Reading the interface of a minibinder against DsrE

The target is sulfur reduction protein DsrE from an endosymbiont of Galathealinum brachiosum.

Target sequence: MVLGLLLITNGYKEDVIGLIKAGLNKGHTVNVFMMDEGVFYCQDKDIVALNDSDKISMSLCDRSCHLRGITAEMIPQSITEGSQLQNAMMHNAADRIINI

Starting binder: MREIRAEEAIEIAKEYIREFADFDEEIAEILIRLFEKLVKEGNVYFEFRDRDGNYIRIYIYNEDGRKYRRDHDRYYRYRSRDKIILIITRRRR

Modelled complex:
């Protein structure tokens, strides 16, 4: 199945890692979109390292980054810089979405 | 709005989470632990959506941050000195 993970707050790193690992271990596709305060997860090496196969994708809201001082050079190349269009595409593709 | 005890509303919310995550026991356990953490912290918006477009929204806030969503299909509210209001909504197809 396709699991969408919408990250809008910061501070739940271990829960986020657990959800991604659990989904991937069961053979689900995991799509992650980071916005608002959730964009700070793009600076977390443990989270970014999970983006290592074609079963997972990570993207973020470019505007959320600009408002919070995160420049394009600070964003790992494995994370797609996007917009609410990418969020809408994730919502359309997902069988389940979890917002945190 | 229906008023129930906080602990009863918490257990009802956990049942909704288990039903939502019936596809994966490990994810269900993680979501339950996260929910318990959010209850302890208060004032939290927690939402799930399935592929049919049904939403399960959980609002947890204290009296300083009271918020209600319009268009609730079903909700629970507890009146207690804990001042936690739990609102669960579900939209049908």
């Amino acid at each position: 199945m396709v699991l969408g993970l919408l990250l809008i707050t910061n501070g739940y790193k271990e829960d986020v890692i657990g959800l991604i690992k659990a989904g991937l271990n069961k053979g689900h596709t995991v799509n992650v979109f980071m916005m608002d305060e959730g964009v700070f997860y793009c600076q977390d090496k443990d989270i970014v390292a999970l983006n290592d196969s074609d079963k997972i994708s990570m993207s973020l809201c470019d505007r959320s980054c600009h408002l919070r001082g995160i420049t394009a050079e600070m964003i790992p190349q494995s994370i797609t810089e996007g917009s609410q269009l990418q969020n809408a595409m994730m919502h359309n593709a997902a069988d389940r979405i979890i917002n945190i | 709005m229906r008023e129930i005890r906080a602990e009863e509303a918490i257990e009802i919310a956990k049942e909704y989470i288990r039903e939502f995550a019936d596809f994966d026991e490990e994810i269900a356990e993680i979501l339950i632990r996260l929910f318990e953490k959010l209850v302890k912290e208060g004032n939290v918006y927690f939402e799930f959506r399935d592929r049919d477009g049904n939403y399960i929204r959980i609002y947890i806030y204290n009296e300083d941050g009271r918020k209600y969503r319009r268009d609730h299909d079903r909700y629970y509210r507890y009146r207690s000195r804990d001042k936690i209001i739990l609102i669960i909504t579900r939209r049908r197809r």

All structures and outcomes described here come from computation, and none has been measured.

The first mutant changes the binder's F to H at position 23 and D to Y at position 24. In this loop, F23 rests against target M1, H28 and R96, while D24 forms a salt bridge with target K26. The pair is predicted to impair binding severely. No reliable pose emerges, so contacts cannot tell us which substitution does the damage.

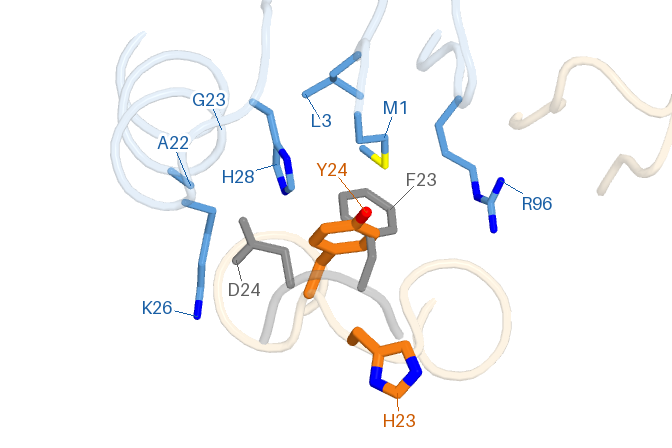
F to H at position 23 and D to Y at position 24 near target M1, K26, H28 and R96, with old side chains gray, new ones orange and target residues blue. Here and below, any dashes link polar atoms that lie close in one sampled model; a bond that most other predictions lack is treated as absent in the text.

Again from the start, we have F to I at position 23 and L to G at position 38, where the leucine on helix 2 touches target Y12. Predicted binding is impaired. I23 keeps target M1 and R96 but misses H28, G38 has no lasting contact, and binder E41 loses its hydrogen bond to Y12. Glycine may both uncover the tyrosine and loosen the helix, though its effect is not isolated.

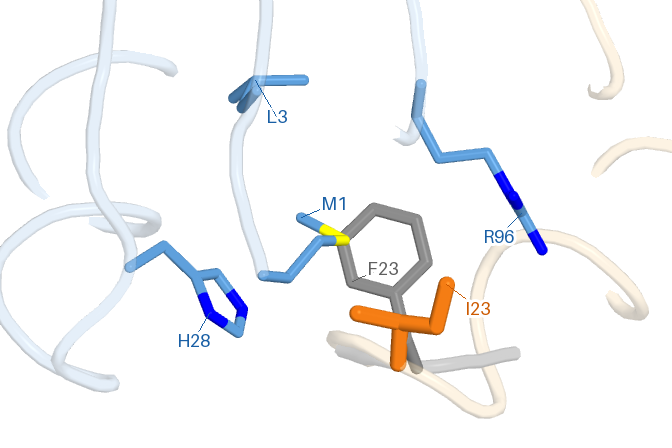
F to I at position 23, beside target M1, L3, H28 and R96.

Next come L to F at position 31 and L to K at position 38. L31 lies against target L19 and I98, and L38 against Y12. This mutant is also predicted to impair binding. F31 retains only I98; K38 stays on Y12 and hydrogen-bonds to target T9, but binder K37 leaves Y12 and binder F23 leaves target H28. The ring may fit poorly where leucine bridged the target's helix and strand.

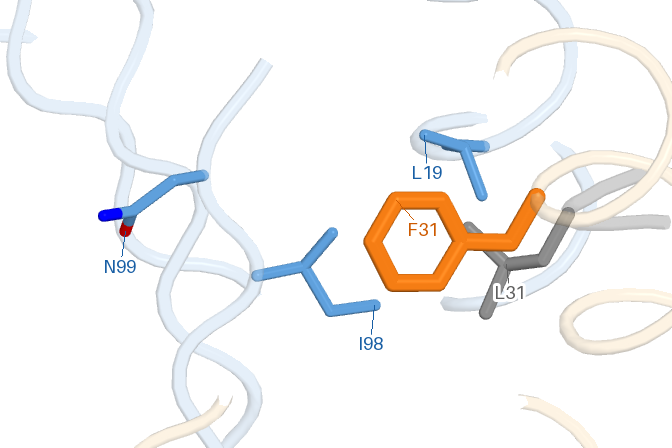
L to F at position 31, with target L19, I98 and N99.

Another mutant pairs L to M at position 38, over target Y12, with R to S at position 49, whose backbone hydrogen-bonds to that of target I97. Together they are predicted to improve binding, and both enter the running best. Those contacts persist, and binder F23 gains target L3. Methionine may settle better against the tyrosine, and backbone pairing needs no arginine, but neither substitution can take sole credit.

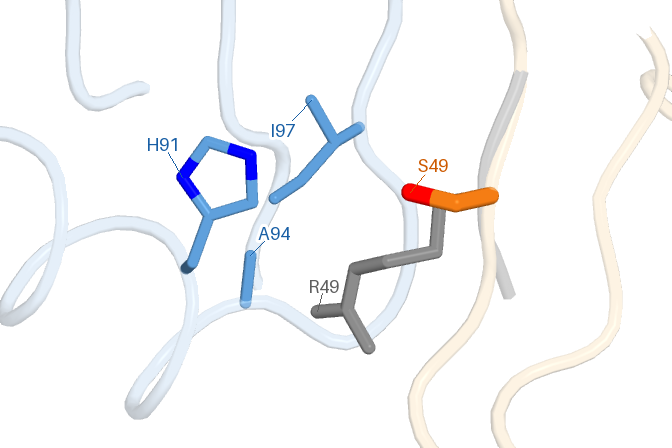
R to S at position 49, near target H91, A94 and I97.

On that background come F to Y at position 23, I to V at position 27 and R to N at position 77. F23 touches target M1, L3 and R96, I27 touches L19, and R77 has no stable partner. The combination is predicted to impair binding. Y23 trades L3 for target H28, V27 stays on L19, N77 remains unengaged, and binder D24 loses its salt bridge to target K26. The added hydroxyl may displace the loop, or valine may cover L19 less fully.

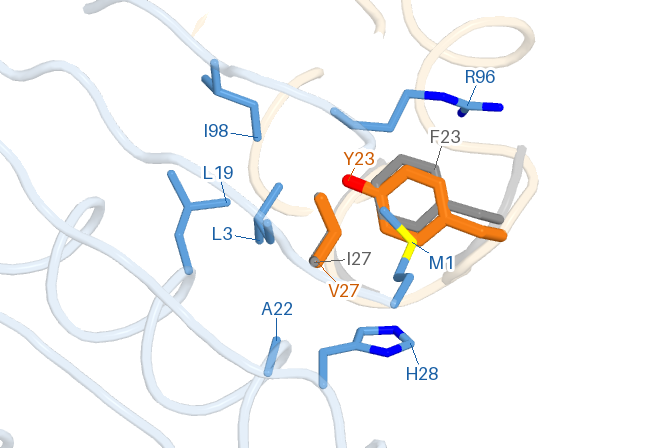
F to Y at position 23 and I to V at position 27, among target M1, L3, L19, H28 and R96.

The following mutant carries D to L at position 24, F to M at position 46 and R to K at position 51. D24 pairs with target K26 and F46 lies on I100. R51 hydrogen-bonds to the target backbone from N92 to D95 and forms a salt bridge with D95. Binding is predicted to improve, making this the running best. L24 lies against target A22 and K26, M46 keeps I100, and binder F20 gains target I98, while K51 retains just the backbone bond to D95. Better nonpolar packing plausibly outweighs the lost polar contacts.

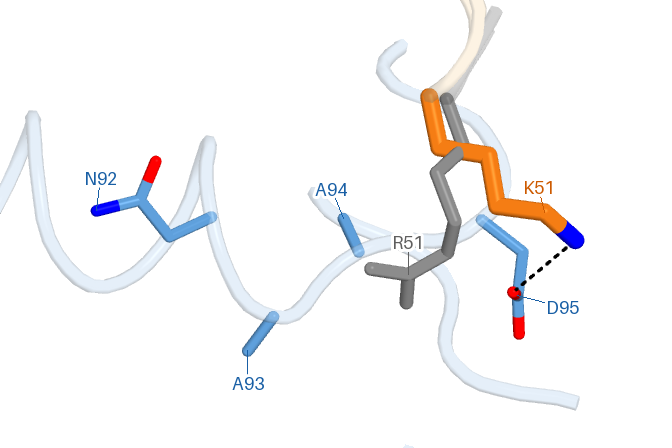
R to K at position 51, alongside target N92, A93, A94 and D95.

Now L to M at position 24 accompanies F to M at position 48, replacing residues that touch target A22 and K26, and target I98, respectively. The substitutions are predicted to impair binding. M24 keeps the same partners, but M48 only grazes target I97 and I98, and binder F20 slips off I98. Thinner coverage of I98 is a likely cost, despite new contacts from binder Y45 to target N99 and binder D50 to target R96.

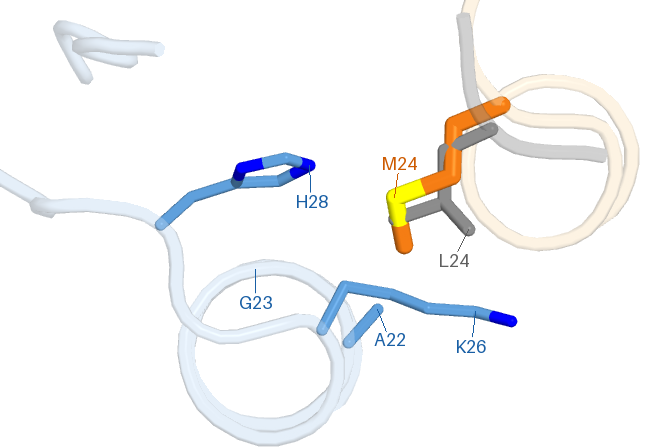
L to M at position 24, near target A22, G23, K26 and H28.

Consider Y to E at position 45, F to H at position 48 and R to Y at position 69. Y45 touches target I8, F48 covers I98, and R69 has no consistent contact. Here the predicted impairment of binding is large. None of the new residues holds the target, the pose moves, binder M46 leaves target I100, and binder E47 loses its backbone bond and packing with target N99. Polar replacements for the strand's aromatics probably undermine its pairing with the target.

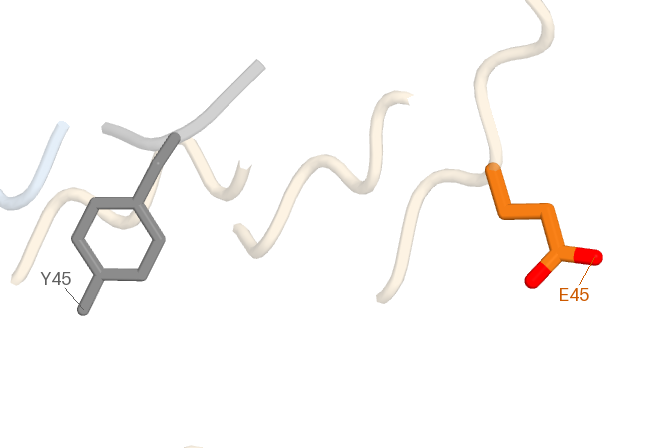
Y to E at position 45, with the old binder laid onto the new pose and no target residue close enough to draw.

In the helices, the next substitutions are F to K at position 20, I to N at position 27 and K to R at position 37. F20 touches target R96 and I98, I27 touches L19, and K37 lies on Y12 while pairing with D15. They are predicted to impair binding greatly. In a shifted pose, K20 merely brushes R96, N27 moves to target A22, and R37 keeps only the salt bridge. Lysine beside an arginine and an amide beside a leucine both look like poor replacements for hydrophobic packing.

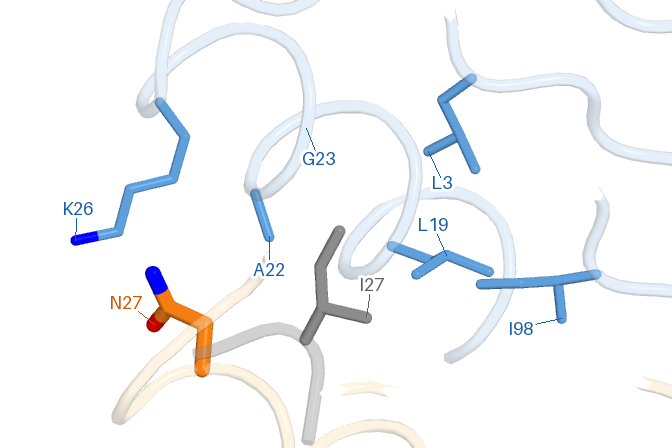
I to N at position 27, with target L19, A22, K26 and I98.

A related mutant has F to D at position 20, I to V at position 27 and E to N at position 47. F20 and I27 have the partners just described, and E47 meets target N99 through packing and a backbone hydrogen bond. Predicted binding is severely impaired. The binder cannot be placed with confidence, so losing the F20 ring is only a suspected cause.

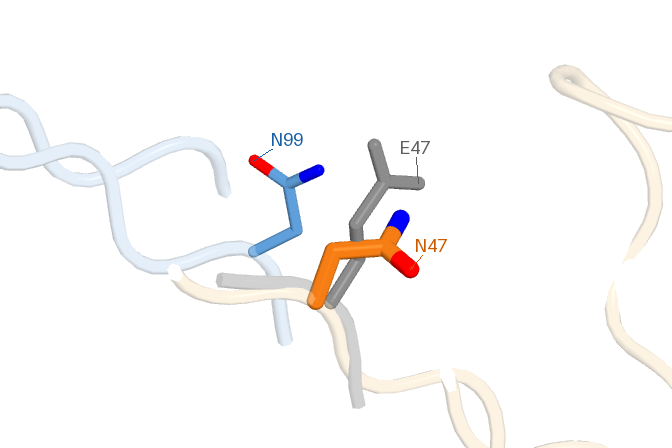
E to N at position 47, opposite target N99.

Then come F to E at position 23, where the ring now touches target M1 and R96, and N to D at position 62, which lacks a regular partner. Predicted binding is essentially unchanged, and neither is kept. Neither new residue holds a contact, but binder F20 and D22 gain backbone hydrogen bonds to R96, and binder L24 moves from target A22 and K26 to M1. This rearrangement may compensate for the missing ring.

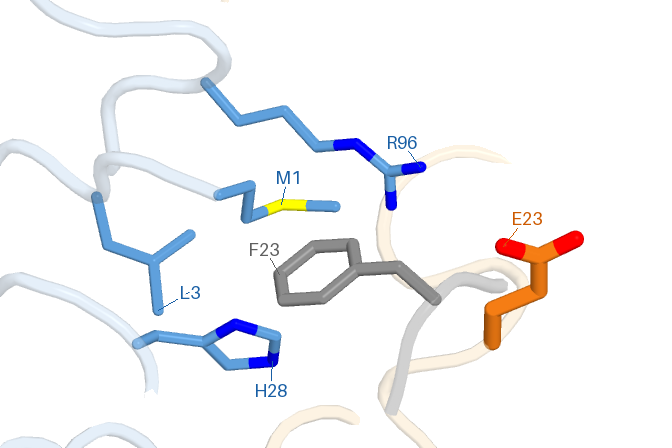
F to E at position 23, near target M1, L3, H28 and R96.

F to E at position 23 returns, this time with A to F at position 21, where alanine makes no lasting contact. The pair is predicted to improve binding and becomes the running best. F21 takes over target I98 from binder F20, E23 touches target M1 and forms a salt bridge with R96, and binder L24 moves to target M1 and H28. Since E23 brought no gain in the previous mutant, F21 probably matters, perhaps by anchoring helix 1 so that the glutamate can reach R96.

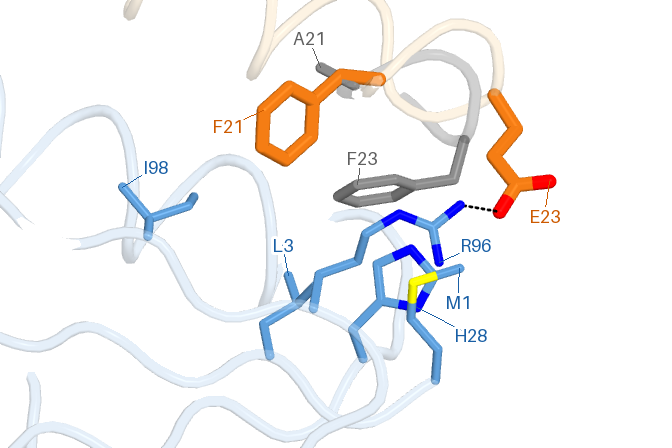
A to F at position 21 and F to E at position 23, with target M1, H28, R96 and I98.

From there, L to V at position 34 joins D to I at position 50. L34 spans target Y12, D15 and I100, and D50 lies against R96. This is predicted to impair binding sharply. V34 no longer reaches I100, and although I50 stays on R96, binder F20 loses that arginine and binder K51 loses target A94. Valine seems too short, and removing a negative charge beside R96 may add to the cost.

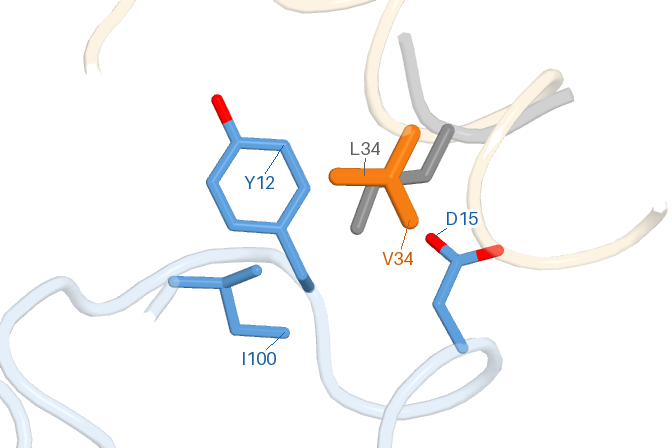
L to V at position 34, among target Y12, D15 and I100.

Y to R at position 61, K to G at position 83 and I to V at position 84 alter loop residues with no persistent target contact. They leave predicted binding about level and are not carried forward. The replacements likewise stay unengaged, which probably explains the indifference.

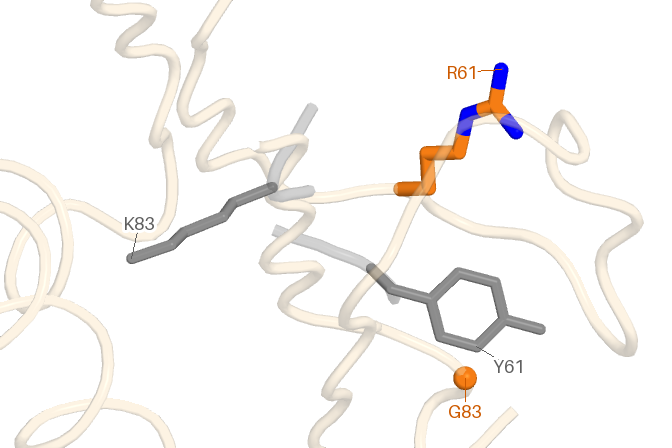
Y to R at position 61 and K to G at position 83, with no target residue near enough to draw.

With E to N at position 3 and Y to A at position 75, the original loop residues again lack stable partners. No appreciable change in binding is predicted, so the running best stands. Neither new residue engages the target, suggesting that this tyrosine contributes little to the interface.

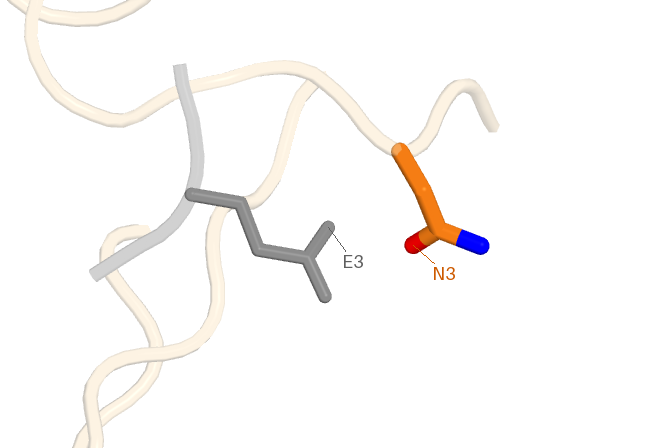
E to N at position 3, with the old binder overlaid on the new pose and no target residue within drawing range.

E to D at position 63, R to S at position 77 and R to K at position 81 also replace loop residues without sustained contacts. Predicted binding stays much the same, and none is retained. They form no steady contacts either, so the interface presumably has little to respond to.

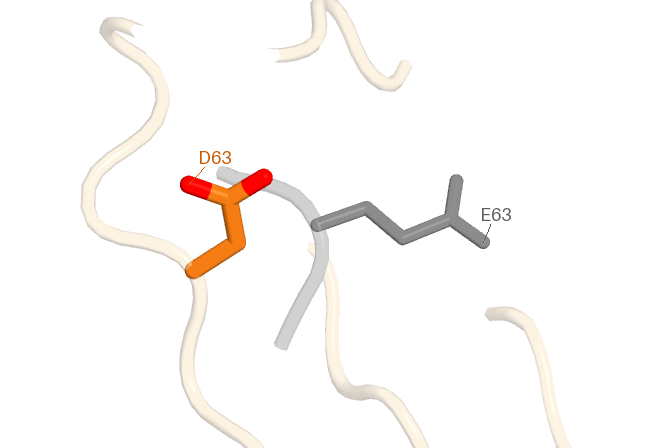
E to D at position 63, with no target residue close enough to show.

The overall best design carries F21, E23, L24, M38, M46, S49 and K51, and is predicted to bind far better than the start, with a confidently modelled interface.

Final binder: MREIRAEEAIEIAKEYIREFFDELEEIAEILIRLFEKMVKEGNVYMEFSDKDGNYIRIYIYNEDGRKYRRDHDRYYRYRSRDKIILIITRRRR

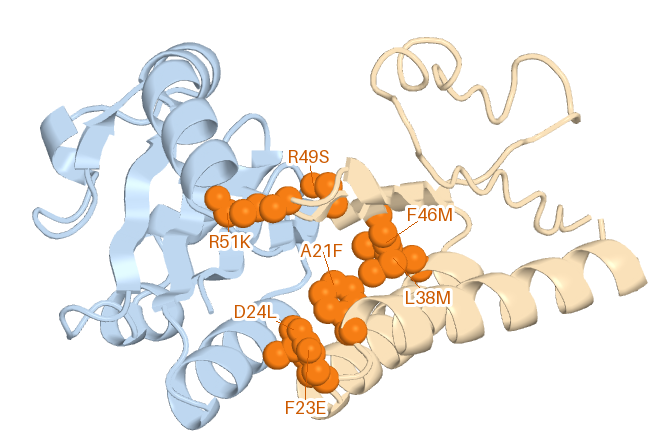
The whole final complex, with the target pale blue, the binder pale orange and side chains that differ from the start as orange spheres.

The predictions favor a binder that pairs a strand with the target's and covers the neighbouring hydrophobic surface. Binder positions 47 and 49 supply backbone bonds to target N99 and I97, with serine sufficient at 49. Phenylalanines at 21 and 48 cover target I98, M46 covers I100, and Y45 meets I8. Helix 2 does best with aliphatic side chains: I27, I30 and L31 over target L19, leucine at 34 to reach I100, and methionine at 38 on Y12. Beside them, binder K37 pairs with target D15, and binder E41 hydrogen-bonds to Y12. Around target R96, the favored arrangement is binder F20, D50 and, in the company of F21, E23, with L24 against target M1 and H28.

The predictions argue against polar residues at binder positions 20, 27 and 48, shorter side chains at 27 and 34, a ring at 31, and glycine or lysine at 38, though each of these was tested alongside other substitutions. Changes to the loops that do not engage the target offer no evident predicted gain.